A cysteine, set in a helix near a loop histidine, marks the site on ribosomal processing cysteine protease Prp, from a Bacillota bacterium. The binder is a nanobody, numbered sequentially along its chain. All structures and binding effects here are predicted, not measured.

Target: MIEIKVKRDNKGNPVNIEIQGHALFAPHGNDIVCAAVSVLTQTIIFALEDLVGLKLPVKMEEGYLLIAPPAKMGKEQEEKCHLLLETMLLGLEETAKAYPRYILFKD

Starting nanobody: QVQLQESGGGLVQAGGSLRLSCAASGSISILFTATWYRQAPGKQREWVATMLLIFFKQYASSVEGRFTLSRDNAKNTVYLQMNSLKPEDTAVYYCNLSRLRDDYWGQGTQVTVSS

Co-folded model of the target and the binder:
Amino acid sequence: MIEIKVKRDNKGNPVNIEIQGHALFAPHGNDIVCAAVSVLTQTIIFALEDLVGLKLPVKMEEGYLLIAPPAKMGKEQEEKCHLLLETMLLGLEETAKAYPRYILFKD
Amino acid sequence: QVQLQESGGGLVQAGGSLRLSCAASGSISILFTATWYRQAPGKQREWVATMLLIFFKQYASSVEGRFTLSRDNAKNTVYLQMNSLKPEDTAVYYCNLSRLRDDYWGQGTQVTVSS
């Protein structure tokens, strides 16, 4: 199971997104749930770094990913960062609806 | 500009183990797709294994169960642990790191497995 925890500030913006575990949908190379989570997270992280110009504090280990926005951003970068992180979460939420035995959003 | 350095190759007896390293330097972070390829003399380069971020790993059928991908984020390094090596694993091994439309390649490291 992949577990996703989202911490938000008082404005509702994501300030910590923690993703951990493995879906265990299929053996390595055939786990489409792990592939979907990986593509969604990788695409958004690349967009933040390469298209928005942000250096994200990302902690990444086997079966563990922590994404947080940088503490200081320009106003335009901040708006784009929140949009992209919400887009990532939207994709992860829709994937969880499709694979409810394999992805869980936690408080 | 990203620079890649493969290391960990060498001569090993059949049934032995080696760990290949691919260290990235420059402005690129650990946020990339990592792929290992190999090329034996007189053969075309073949895909060995791919790691998409941290949740998805895929291996060629010829190495599955023997080779393992991992990464050390603090060192900005990807590893290929090669166990139960066979003479047919003899090749130059190349690391590829990709981001969006950019591809980065190392110079390769020689692996020789004697029978």

Mutations always belong to the nanobody. Each trial is compared with the template, the best design so far.

## Trial 1

What does S29K/L31Y/F56M/R99K do?

Result: The score hardly moves. L31 in CDR1 originally rests against target I45, F46 and V58, while R99 in CDR3 pairs with target E49 and D50. The variant cannot be placed reliably, so their replacements' contacts are unknown.

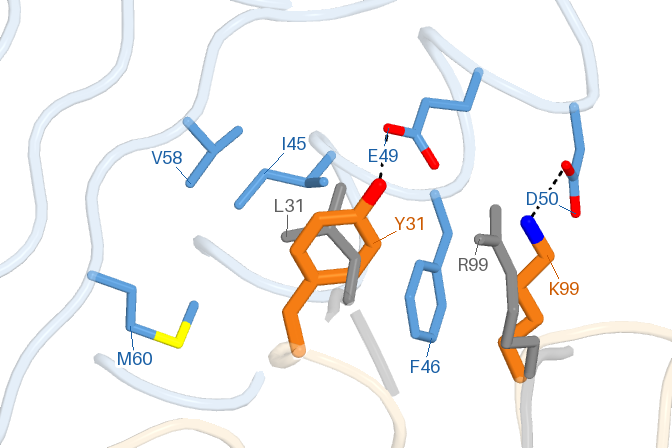
L31Y and R99K near target I45, F46, E49 and D50, with old side chains gray, new ones orange and target residues blue. In every panel, a dashed line is a polar contact in that particular model; the text follows the consensus of the predictions, so the two can differ.

## Trial 2

How does I54V/F55I/R99L/L100T fare?

Result: Predicted affinity falls. In the template, F55 in CDR2 nestles among target I19, C34, V37 and L65. Isoleucine may fill that hydrophobic space poorly, but the pose is uncertain and other mutations accompany it.

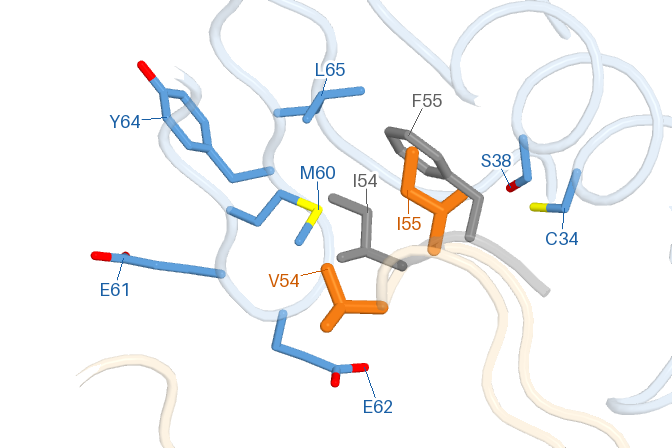
F55I and I54V near target C34, S38, M60 and L65.

## Trial 3

What follows from T33N/L53R?

Result: The variant is predicted to bind worse. Originally T33 hydrogen-bonds to target Q42, and L53 lies against target T41, Q42 and M60. Burying arginine's charge there could be costly, though no dependable pose confirms it.

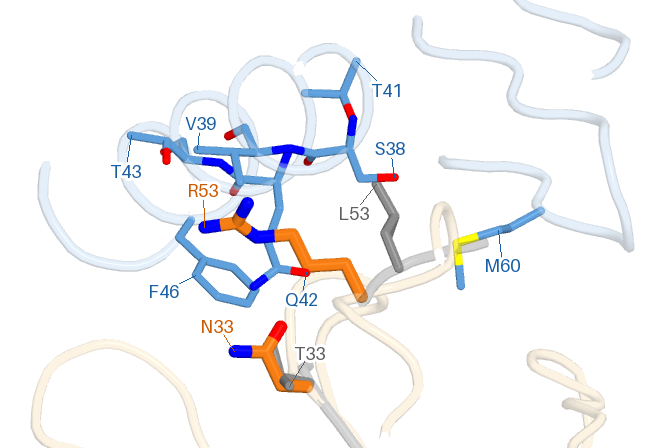
L53R and T33N, laid onto the earlier pose, near target T41, Q42 and M60.

## Trial 4

And T33P/F55R?

Result: This is a predicted loss, without a trustworthy pose. Proline lacks threonine's hydroxyl for bonding to target Q42, and arginine brings charge to F55's greasy surroundings. Either could be responsible.

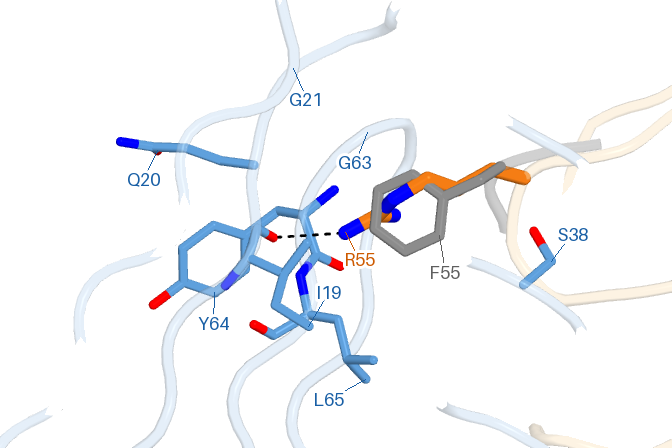
F55R near target I19, S38 and L65.

## Trial 5

What about F32Y/Q58K?

Result: Predicted affinity holds steady. Y32, like the phenylalanine, only grazes target F46. K58 stays against target G29 and adds a hydrogen bond to target N30, while contacts with target I45 and D50 fade elsewhere.

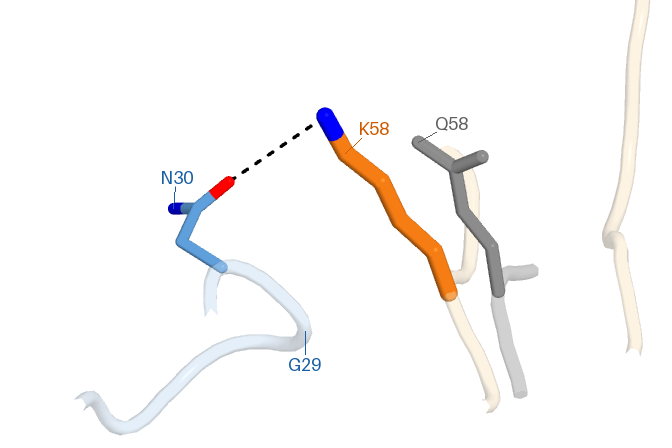
Q58K beside target G29 and N30.

## Trial 6

What happens with L31D/L100D?

Result: The variant is inferior by the score. Both leucines touch target F46, and L100 also meets target D50. Aspartates would replace nonpolar surface with negative charge near an acidic patch, a plausible penalty, although the pose is unresolved.

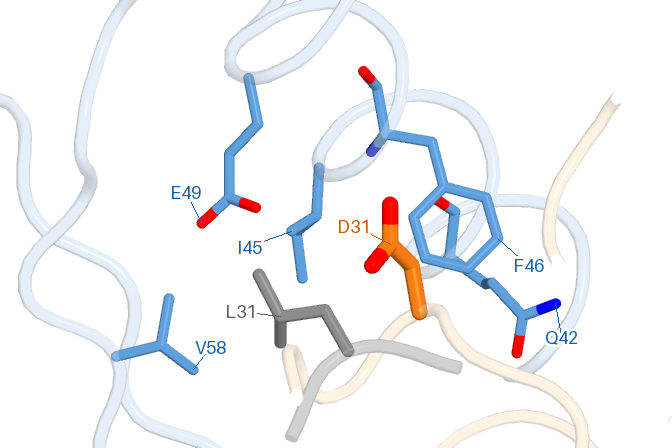
L31D, laid onto the earlier pose, near target I45, F46 and E49.

## Trial 7

Does K57R/L100A matter?

Result: Predicted binding is about the same. R57 preserves lysine's backbone hydrogen bond with target G29 and its salt bridge with target E62. A100 scarcely reaches target F46 and D50, suggesting leucine's bulk is dispensable.

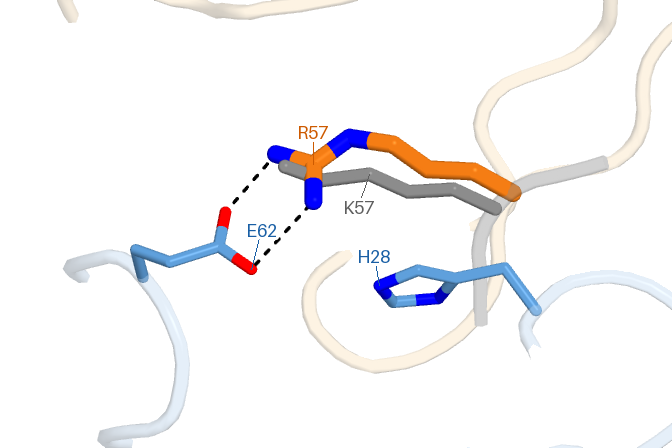
K57R near target H28 and E62.

## Trial 8

How does I30K/L53P compare?

Result: The score is essentially level. K30 only brushes target M60, where isoleucine sat snugly. P53 keeps target Q42 but gives up T41 and M60. The thinner contacts do not explain the unchanged outcome.

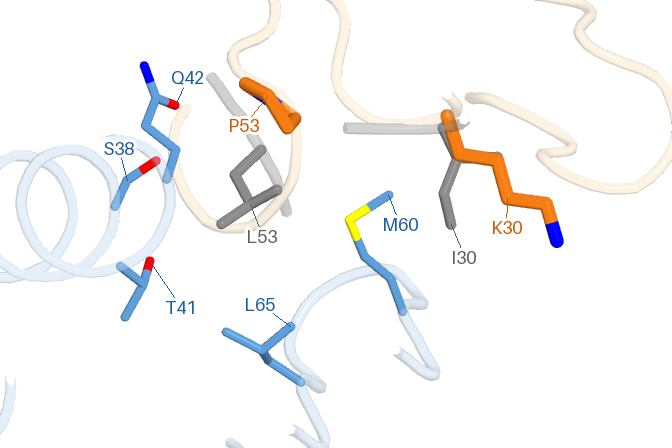
L53P and I30K near target T41, Q42 and M60.

## Trial 9

What comes of I54V/F56L/L100R?

Result: There is no clear predicted change. V54 leaves target Y64 and L65 but forms a backbone hydrogen bond with target G63. L56 retains only target A35, and R100 trades packing for a salt bridge with target D50. These shifts may cancel.

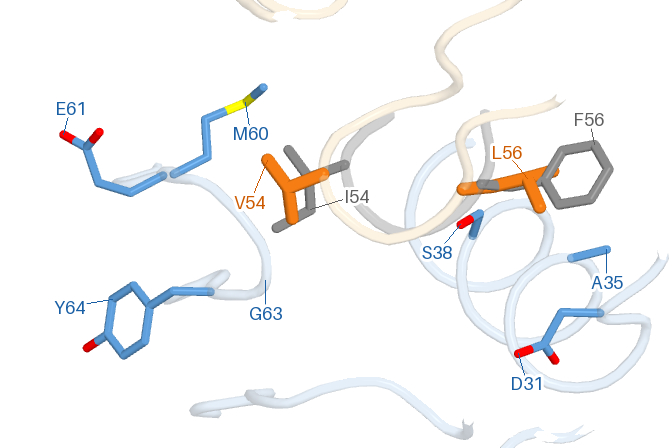
I54V and F56L near target A35, M60 and G63.

## Trial 10

What is the effect of S29D/L53V?

Result: The variant ties with the template by the score. D29 gains a salt bridge with target K55. V53 loses target T41, keeps Q42 and M60, and reaches F46, so a smaller nonpolar residue seems acceptable.

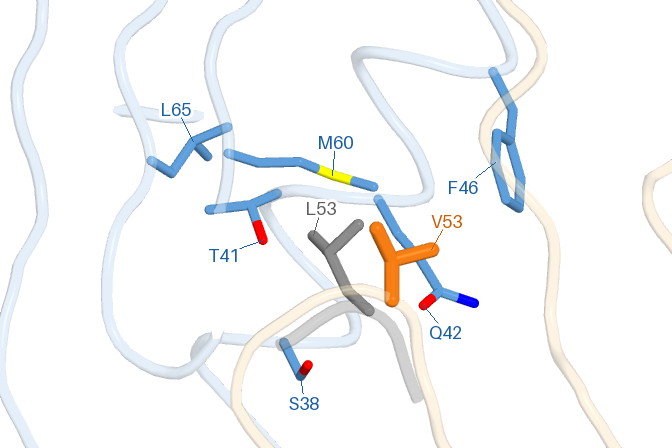
L53V near target Q42, F46 and M60.

## Trial 11

Where does T33V/F56D/K57H/L100Y lead?

Result: Predicted affinity barely shifts. V33 exchanges the hydrogen bond to target Q42 for contact with F46. D56 bonds to target H28 but approaches the like-charged target D31. H57 loses the salt bridge to target E62, while Y100 leans on target D50 and L51. Gains may offset losses.

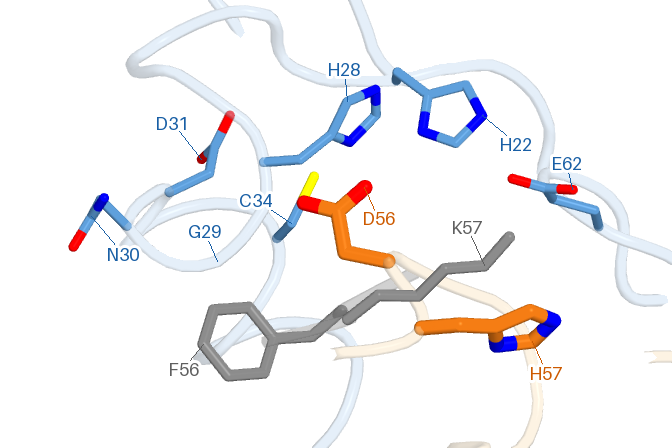
F56D and K57H near target H28, D31 and E62.

## Trial 12

What does L31G/I54V/L100S change?

Result: Predicted affinity rises, and this becomes the template. G31 gives up leucine's contacts, V54 again bonds to the backbone of target G63, and S100 stays on target F46 while hydrogen-bonding to D50. Smaller side chains may let the loops settle better, but no single mutation can take credit.

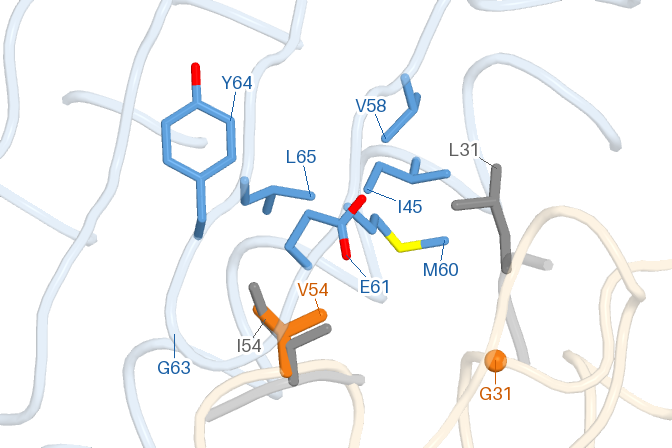
I54V and L31G near target I45, M60 and G63.

## Trial 13

How does L53H/F55M perform?

Result: The variant is predicted to bind far worse, and its pose is unreliable. Histidine adds polarity where L53 meets target S38, T41 and Q42. Methionine removes the ring lodged among target I19, V37 and L65. Both positions may depend on nonpolar shape.

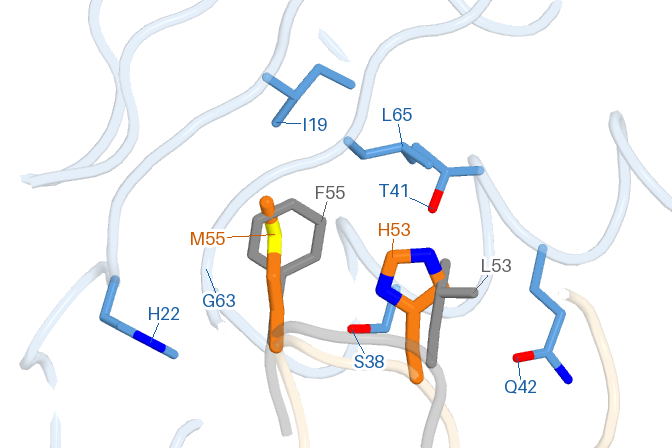
F55M and L53H near target I19, Q42 and L65.

## Trial 14

What about I30V/T33I/V54I/S100L?

Result: A large predicted loss follows. The mutations remove the hydroxyls bonding to target Q42 and D50 and enlarge the residue beside target G63. Yet I54 and L100 served in the starting design, and with no credible pose the cause remains open.

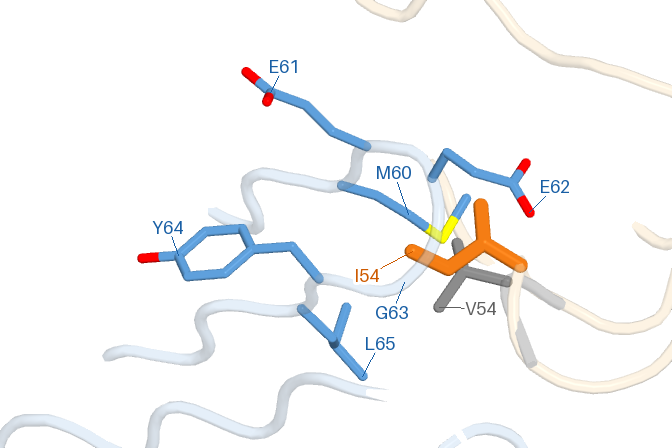
V54I near target M60, E61 and G63.

## Trial 15

What does I30S/F32Y/L52M/Q58K bring?

Result: The variant is superior by the score and is carried forward. S30 touches target M60, which I30 had left, and M52 extends leucine's contact from target S38 to V39. Y32 withdraws from target I45 and F46, K58 stays on target G29, and nanobody G31 gains a backbone bond to target Q42. F32Y/Q58K was neutral earlier, hinting that the other mutations or the new background matter.

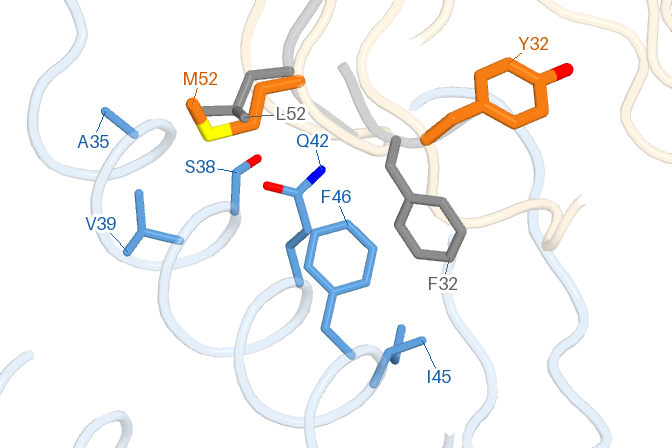
L52M and F32Y near target S38, V39, Q42 and F46.

## Trial 16

What happens with R99A/D102A?

Result: This is a predicted gain, and both mutations are kept. A99 still touches target F46 but loses the salt bridges to E49 and D50. Position 102 makes no lasting contact either way. Nanobody S29 now meets target F46, though the contacts do not clearly explain the improvement.

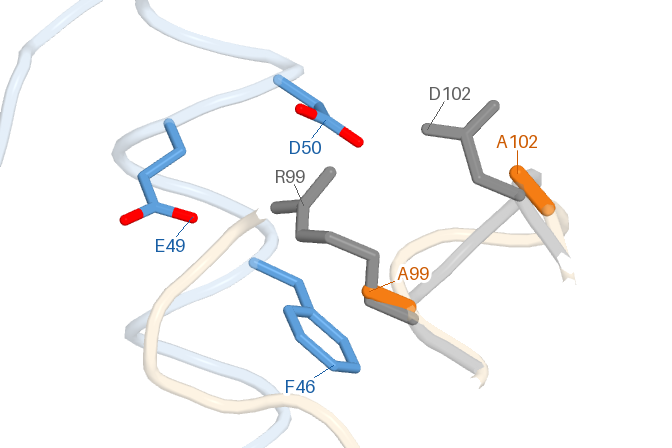
R99A and D102A near target F46, E49 and D50.

## The overall best

The design from trial 16 carries I30S/L31G/F32Y/L52M/I54V/Q58K/R99A/L100S/D102A. It is predicted to bind far better than the start, with moderate confidence in its interface.

Final nanobody: QVQLQESGGGLVQAGGSLRLSCAASGSISSGYTATWYRQAPGKQREWVATMMLVFFKKYASSVEGRFTLSRDNAKNTVYLQMNSLKPEDTAVYYCNLSASRADYWGQGTQVTVSS

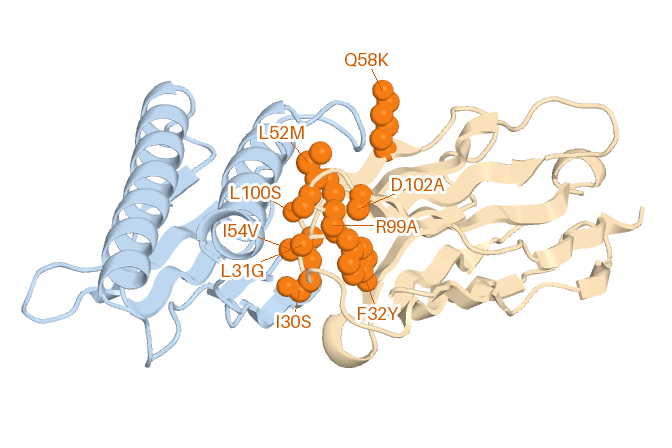
The final complex, with the target pale blue, the nanobody pale orange and side chains that differ from the start as orange spheres.

## What does this target want?

The predictions favor a nonpolar CDR2 core: M52 against target S38 and V39, an aliphatic residue at 53 against target Q42 and M60, and F55 among target I19, V37 and L65. Backbone hydrogen bonds from V54 to target G63 and from K57 to target G29 flank F55.

Along the target helix bearing Q42, F46, E49 and D50, they favor small residues. G31 and T33 bond to Q42, S29 to E49 and S100 to D50, while A99 rests on F46. Salt bridges appear optional.

They argue against replacing F55, putting arginine or histidine at 53, or placing aspartates at 31 and 100. Each was tried only alongside other mutations, so these cautions remain inferences.